The target was a lipoprotein from Halobacillus.

Target sequence: MKGWSITAFLALLLLCSCSNQERYIYEGDSEHWHGELEVNVTEKETTKDFALLFNGDVEELEEAGYVEYEYEMNTSTGNGEITLKHTPENGTFTHHSGSNSTMFNSDQTIRVTVEWGENKEEFVLKK

Starting antibody Fv: VH: EVQLQQSGPELVKPGASVKVSCKASGYLSPVDQMYWVKQNHGESLEWIAYIIAYNDKTFYNQKFQGKATVTLDKSSSTAFMHLNSLTSEDSAVYYCARLHFQYYFWGQGTLVTVSA VL: QAVVTQESALTTSPGETVTLTCRSSTGAVTESHGANWVQEKPDHLFSGLIGVTNNRFPGVPARFSGSLTGDKAVLTITGAQTEDEAIYFCALVYKRLWVFGGGTKLTVL

Here is the predicted structure of the unmutated complex.
């Protein structure tokens, strides 16, 4: 193979690398929280970004000392949940995860549970 | 990847006002927060304020209360910062930054020059 | 008022590991301060690197990592490259107030 052929092949591969990415957004609310889950599915992986926003004063979260939250979703391979304990000073909680699976069932709802101090709220995220 | 496009440079006289815009080229999710930052001549950075897309709630650095007002037009995915009563100390480059989950995406900056 | 302190300048060589630190005048830096690291390249080009202590932004090379070590937030560049020559700012949150450090000028020779 001549150098020109290799170069042309690489350039063509770069042009074709603008491959498809599917993005799904789920959102929902409770009395004190707003939640969002963004799922990105590519040829190589599925990534999830979760955000949880507190609607009140962050001092209320600091007085509680911690926030525990989890979200649960159903997949063809099972349910997942995440629990995190910390009190961010900006009232915004985020979580990122990924897998090398490219299979994702977008036709589902996500159940969210948040606990802080003596409070507990449950809500769902939908498309 | 979302790009942020800020309005062009401003040359204004002391006492005037300026309004800087920052347009996101993608969607603006309810969890997004739009931040404004001042870069001084010494290259130090100061946070000015931010606004939350979900509920338009704003938070200001006390140093900039009364100086800056931030707003968000969700229909155009455009954030605005209004600076009033400009003095030479307000001459700086002003940046917007979009917080999307744990990620901050920065605009290209807007030079504001206050000259008598 | 809180002050965030960084090294003013550091020099390293290609392939070396370099550590940039970020200290708070109020005490130890914790997860609650949500340490952020931002790179400034010539002509005021700002790019986020690390959010919330240790979360690498998409597209940021794996040689960049963030952590809490002792009472400081730390940015580590494992195997520095010449294109890493830049100014690095850290920012900490105190009750929704963001405070930036003075920035570290990193030279890679």
């Amino acid at each position: 193979m001549k150098g020109w052929s290799i170069t042309a092949f690489l350039a063509l591969l770069l042009l074709c690398s603008c491959s498809n990415q599917e993005r799904y957004i789920y959102e929902g609310d409770s009395e004190h929280w707003h939640g969002e889950l963004e799922v990105n599915v590519t040829e190589k992986e599925t990534t999830k970004d979760f955000a949880l926003l507190f609607n009140g004063d962050v001092e209320e979260l600091e007085e509680a000392g911690y926030v525990e939250y989890e979200y649960e979703m159903n997949t063809s391979t099972g349910n997942g949940e995440i629990t995190l304990k910390h009190t961010p000073e900006n009232g915004t909680f985020t979580h990122h995860s990924g897998s090398n699976s490219t299979m994702f069932n977008s036709d589902q709802t996500i159940r969210v549970t948040v606990e802080w101090g003596e409070n507990k709220e449950e809500f769902v995220l939908k498309k | 990847e979302v790009q942020l496009q800020q309005s062009g440079p401003e040359l204004v006289k002391p006492g005037a006002s300026v309004k800087v815009s920052c347009k996101a080229s993608g969607y603006l999710s309810p969890v997004d927060q739009m931040y404004w930052v001042k870069q001084n001549h010494g290259e130090s950075l100061e946070w000015i304020a931010y606004i939350i897309a979900y509920n338009d709630k704003t938070f200001y650095n006390q140093k900039f209360q009364g100086k800056a007002t931030v707003t968000l037009d969700k229909s155009s995915s455009t954030a605005f910062m209004h600076l009033n009563s400009l003095t030479s100390e307000d001459s700086a480059v002003y940046y917007c930054a979009r917080l999307h989950f744990q990620y901050y995406f920065w605009g290209q900056g807007t030079l504001v020059t206050v000259s008598a | 008022q809180a002050v965030v302190t960084q090294e003013s300048a550091l020099t390293t060589s290609p392939g070396e590991t370099v550590t940039l630190t970020c200290r708070s005048s109020t005490g130890a830096v914790t997860e609650s301060h949500g340490a952020n690291w931002v790179q400034e390249k010539p002509d005021h080009l700002f790019s986020g690197l690390i959010g919330v202590t240790n979360n690498r932004f998409p597209g940021v090379p794996a040689r960049f990592s963030g952590s809490l070590t002792g009472d400081k937030a730390v940015l580590t560049i494992t195997g520095a490259q010449t294109e890493d020559e830049a100014i690095y700012f850290c920012a900490l949150v105190y009750k929704r107030l963001w405070v930036f450090g003075g920035g570290t000028k990193l030279t890679v020779l």

All structures and outcomes described here were predicted by computation and judged at the modelled interface, not measured.

The first candidate carried H:Ile52→Arg in CDR-H2 (H: and L: mark the binder's heavy and light chains, target residues have no prefix, and each chain is numbered sequentially). The isoleucine had only grazed Leu53. Were this mutation adopted, the prediction ran, the target would be held about equally tightly. The arginine formed hydrogen bonds to Thr92 and to the backbone of Phe54, Asn90 and Gly91, but L:Ser32 lost its bonds to the backbone of Thr87 and Glu89. Gains and losses may have cancelled, and the starting design remained the parent.

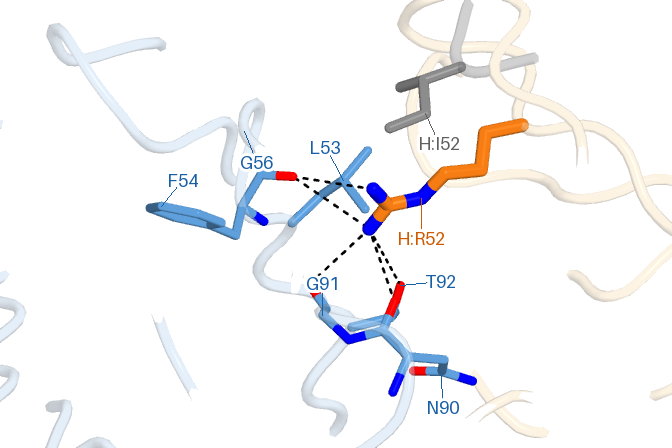
H:Ile52→Arg, with the old side chain in gray, the new one in orange, and target residues including Leu53, Phe54, Asn90 and Thr92 in blue. Dashes in these pictures mark polar contacts in a single prediction; the description keeps to bonds found in a majority of the models.

In CDR-H3, H:Phe101→Trp enlarged a ring that lay against Glu36, Glu38, Asp49, Phe50 and Ala51 on the target's strands. The variant was dropped as a poorer predicted binder. Tryptophan kept most of this patch but lost Glu36, and the neighbouring H:His100 gave up its hydrogen bond to Glu38. The bulkier indole probably fitted the site less well than the phenyl ring.

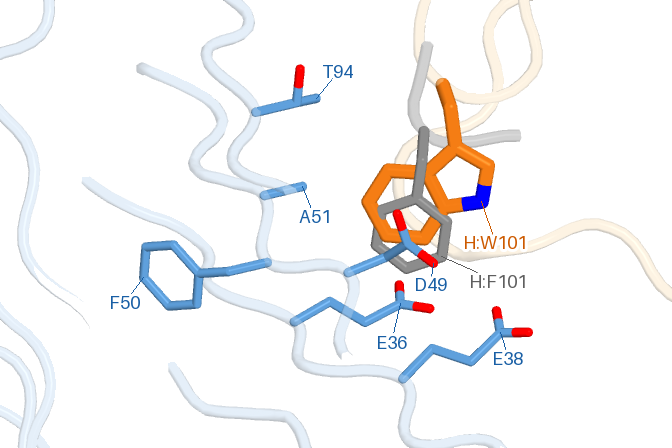
H:Phe101→Trp beside target residues Glu36, Glu38, Asp49, Phe50 and Ala51.

The mutation L:His33→Asp, in CDR-L1, replaced a histidine that had only marginal contact with Glu89. With it, the candidate was predicted to rank above the parent as a binder, and it became the new parent. The aspartate itself had no stable partner in this model. Elsewhere, H:Asn55 gained a hydrogen bond to the target's Asn55, H:Lys57 gained one to the backbone of Gly56, and L:Arg96 paired with Glu62, while a few other contacts lapsed. A small shift in the pose may have helped, but the contacts offered no direct explanation.

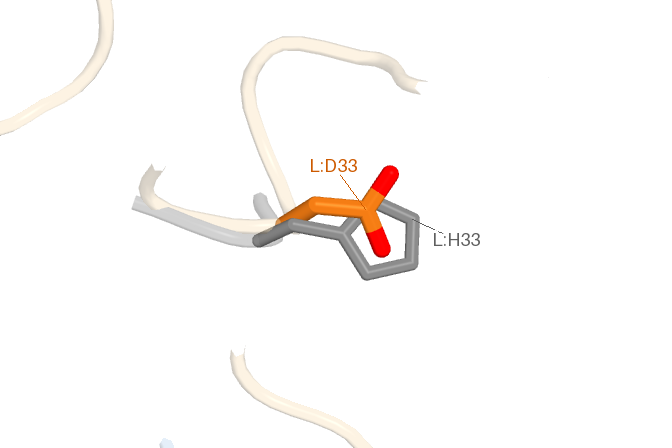
L:His33→Asp, with the old binder laid onto the new pose and no target residue near enough to be drawn.

In CDR-L3, L:Trp98→Arg exchanged a large aromatic side chain that scarcely reached Glu89. With arginine introduced, the computed affinity for the target rose. L:Arg98 formed a salt bridge with Glu89, and hydrogen bonds appeared from H:Gln102 to Thr94 and from L:Asn55 to His96. A flexible, positively charged side chain presumably suited this loop carboxylate better than an indole did. The mutation was carried forward along with L:Asp33.

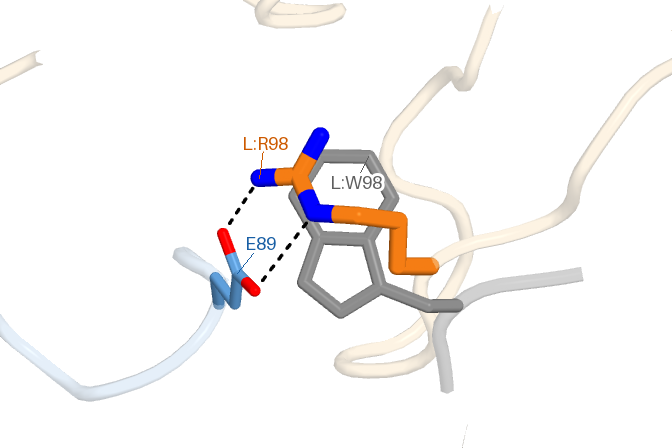
L:Trp98→Arg beside target residue Glu89.

The next candidate, H:Phe101→Pro, changed the residue whose ring spanned Glu36, Glu38 and the stretch from Asp49 to Ala51. It was expected to bind the target far more weakly than the parent and was set aside. Proline touched only Ala51 and Thr94, and H:Tyr103 lost its hold on Asp49 and His96. The small ring evidently could not cover the same surface, and its constraint on the backbone may also have distorted CDR-H3.

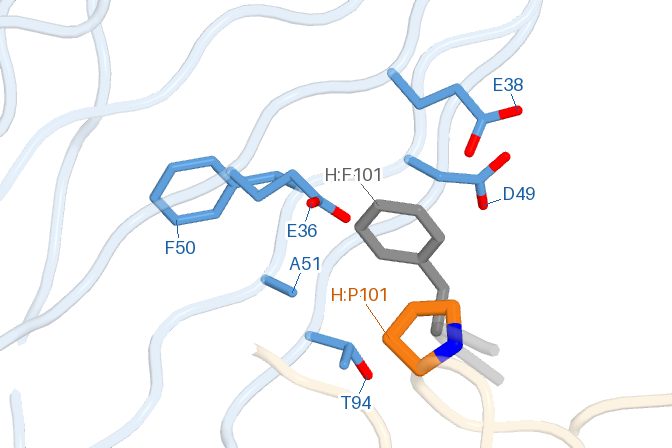
H:Phe101→Pro with target residues Glu36, Glu38, Asp49, Phe50, Ala51 and Thr94.

In CDR-H1, H:Ser29→Arg lengthened a side chain that, in this parent, merely brushed Glu36. With the mutation adopted, the model indicated, the target would be held more tightly. The arginine lay along Ile25 and Glu36 and made salt bridges to both Glu27 and Glu36. Reach and charge probably acted together, the aliphatic stem supplying packing while the guanidinium group engaged an acidic pair that serine was too short to bridge. This candidate became the parent.

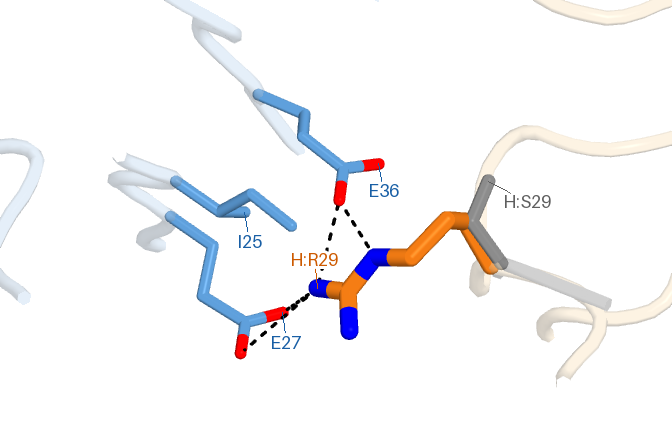
H:Ser29→Arg with target residues Ile25, Glu27 and Glu36.

The mutation L:Glu31→Thr removed a negative charge from a CDR-L1 position that had no lasting contact with the target. The variant brought no real gain or loss in predicted binding, and the parent was retained. Threonine likewise found no partner, and the other contacts were unchanged. The side chain apparently contributed little to recognition in either form.

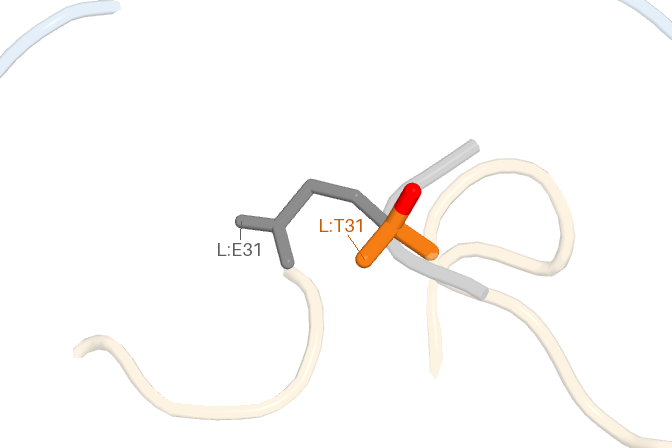
L:Glu31→Thr, with no target residue close enough to be shown.

In CDR-H3, H:Tyr103→Trp replaced a tyrosine that rested against Asp49 and hydrogen-bonded to both Asp49 and His96. The candidate was predicted to rank alongside the parent as a binder and was not taken up. Tryptophan preserved the interactions with Asp49 and traded the hydrogen bond to His96 for packing against it. Either aromatic side chain, each bearing a hydrogen-bond donor, seemed able to serve here.

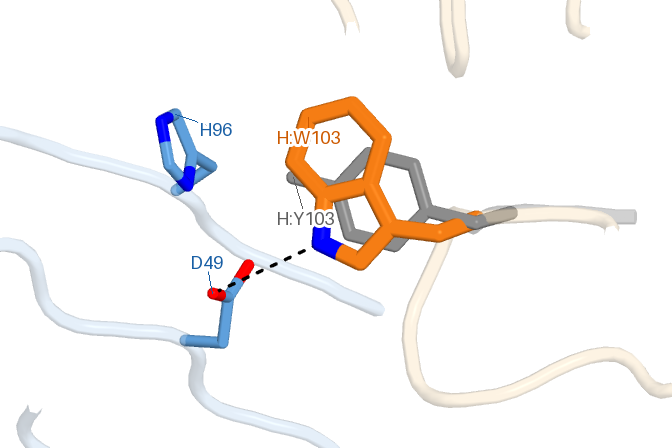
H:Tyr103→Trp with target residues Asp49 and His96.

In the same loop, H:His100→Lys altered a residue that was hydrogen-bonded to Glu38. With lysine introduced, the modelled affinity held roughly steady, and the parent stayed as it was. The lysine made no salt bridge to Glu38 and instead lay near Arg23, a like charge. The contacts did not explain why this exchange cost so little, although the original hydrogen bond may have been of modest value.

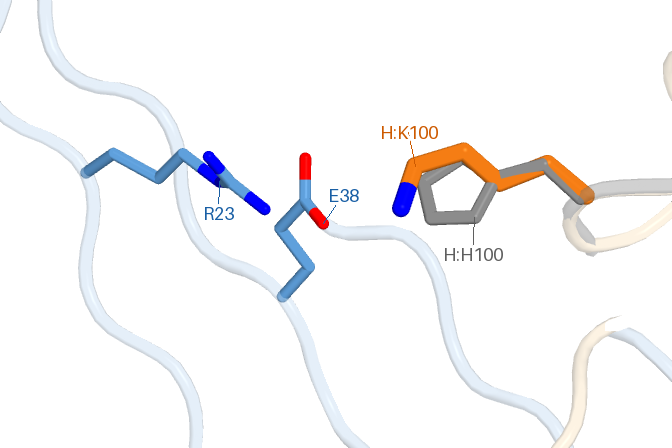
H:His100→Lys with target residues Arg23 and Glu38.

The candidate L:Arg98→Phe put a neutral ring in place of the CDR-L3 arginine that both leaned on Glu89 and paired with its charge. It was expected to bind more weakly than the parent, so arginine stayed. Phenylalanine made no persistent contact with the target. H:Tyr35 also lost its hydrogen bond and packing with Glu89, and H:Gln33 its hydrogen bond to Asn90. The salt bridge may therefore have helped to position this target loop for the heavy chain as well.

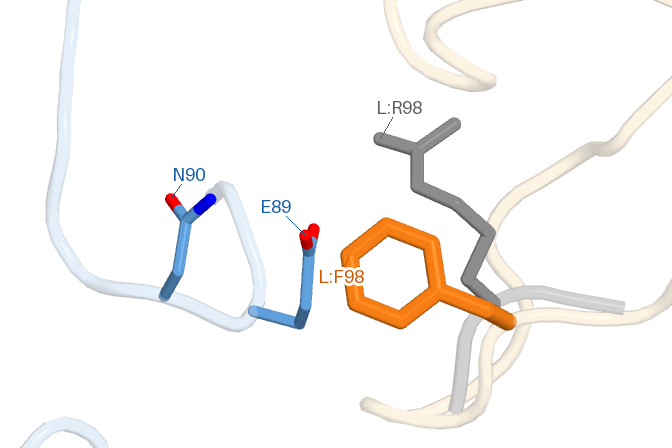
L:Arg98→Phe with target residues Glu89 and Asn90.

Also in CDR-L3, L:Val93→Leu added a carbon to a side chain that sat against Glu89. Had this mutation been adopted, the target would have been held more weakly, according to the prediction, and valine was kept. Leucine touched more of the target, reaching His86 and Pro88 as well as Glu89, but L:Arg96 lost its hydrogen bonds to the backbone of Thr87 and Glu89. The extra bulk probably eased the two loops out of register, at a cost that the added packing did not repay.

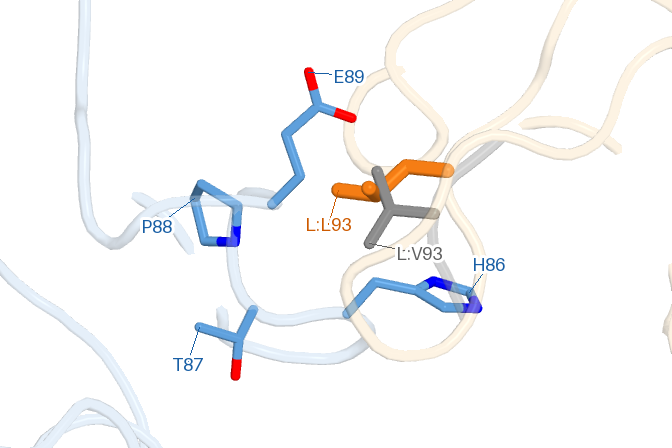
L:Val93→Leu with target residues His86, Thr87, Pro88 and Glu89.

The mutation H:Phe101→Arg brought a positive charge to the CDR-H3 position whose ring covered Phe50, Ala51 and the acidic Glu36, Glu38 and Asp49. This variant was dropped, its predicted binding being far worse. Arginine formed a salt bridge with Glu38 and still touched Asp49, but it lost the rest of the patch, and H:Tyr35 parted from Glu89. Taken with the tryptophan and proline results, this suggested that the site, despite its acidic residues, depended on a flat, nonpolar group of a particular size.

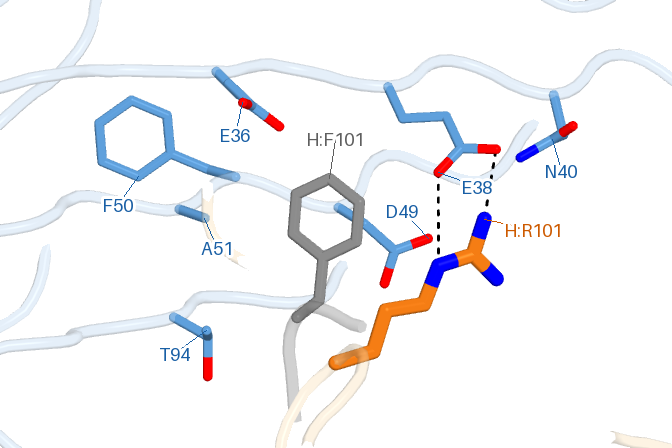
H:Phe101→Arg among target residues including Glu36, Glu38, Asp49, Phe50 and Ala51.

In CDR-L1, L:Asp33→His restored the starting residue at a position where the aspartate, in the current parent, formed a salt bridge with Lys85. The candidate was computed to rank below the parent as a binder, and aspartate was retained. Histidine had no regular contact with the target, and the contacts of H:Tyr35 with Glu89 and the packing of H:Gln33 against Asn90 disappeared. Aspartate had thus been favoured in two backgrounds. Attraction to Lys85 was a plausible reason, though no stable salt bridge had been seen when it was first introduced.

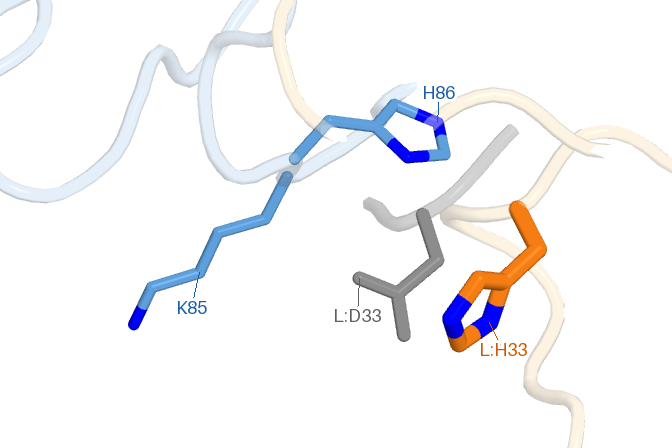
L:Asp33→His with target residues Lys85 and His86.

The candidate L:Arg98→Tyr substituted a hydroxyl-bearing ring for the arginine that lay against Glu89 and formed a salt bridge with it. Compared with the parent, it was expected to bind more weakly, and it was not carried forward. Tyrosine kept contact with Glu89 but could not replace the ion pair. The salt bridge from L:Asp33 to Lys85 and the backbone hydrogen bond between L:Arg96 and Thr87 were also lost. Since tryptophan, phenylalanine and tyrosine all fell short of arginine, positive charge was the likely advantage at this position.

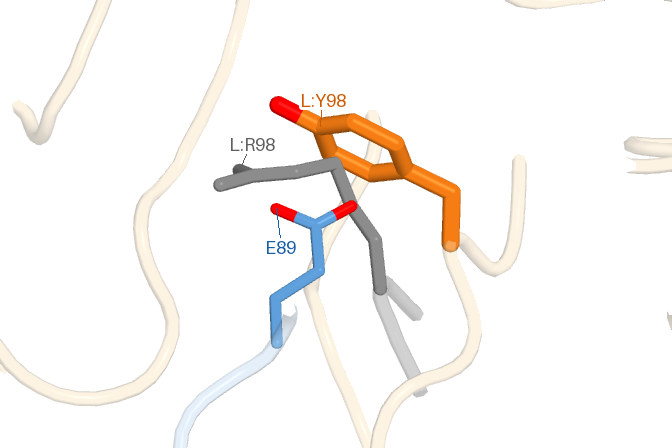
L:Arg98→Tyr beside target residue Glu89.

The best design overall combined L:His33→Asp, L:Trp98→Arg and H:Ser29→Arg. It ranked far above the starting design in predicted binding, and its interface was modelled with confidence.

Final sequence: VH: EVQLQQSGPELVKPGASVKVSCKASGYLRPVDQMYWVKQNHGESLEWIAYIIAYNDKTFYNQKFQGKATVTLDKSSSTAFMHLNSLTSEDSAVYYCARLHFQYYFWGQGTLVTVSA VL: QAVVTQESALTTSPGETVTLTCRSSTGAVTESDGANWVQEKPDHLFSGLIGVTNNRFPGVPARFSGSLTGDKAVLTITGAQTEDEAIYFCALVYKRLRVFGGGTKLTVL

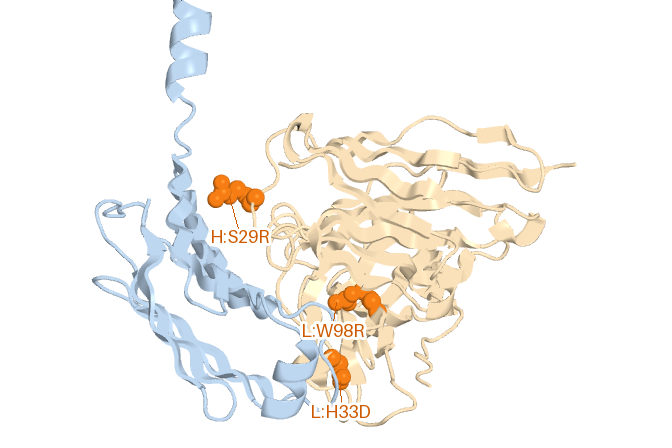
The whole final complex, with the target in pale blue, the binder in pale orange, and the side chains that differ from the start as orange spheres.

The predictions favoured a binder that engaged both the target's strands and its loop from Lys85 to Asn90. On the strands, they called for phenylalanine at H:101, covering Glu36, Glu38 and Asp49 to Ala51, and a long cationic side chain at H:29 to reach Glu27 and Glu36. Either tyrosine or tryptophan served at H:103, beside Asp49 and His96. On the loop, they favoured complementary charges, with arginine at L:98 for Glu89 and aspartate at L:33 for Lys85. A compact valine at L:93 appeared to leave room for the hydrogen bonds from L:Arg96 to the target backbone, while H:Gln33 and H:Tyr35 supplied polar contacts around Glu89 and Asn90.

The changes to avoid, by the same predictions, were proline or arginine at H:101 above all, followed by tryptophan there, an aromatic residue at L:98, histidine at L:33 and leucine at L:93. The mutations tried at H:52, H:100 and L:31 made little difference. Added charge tended to improve predicted binding where a barely engaged residue lay within reach of an opposite charge, whereas new contacts gained at the expense of close packing or backbone hydrogen bonds often brought no benefit.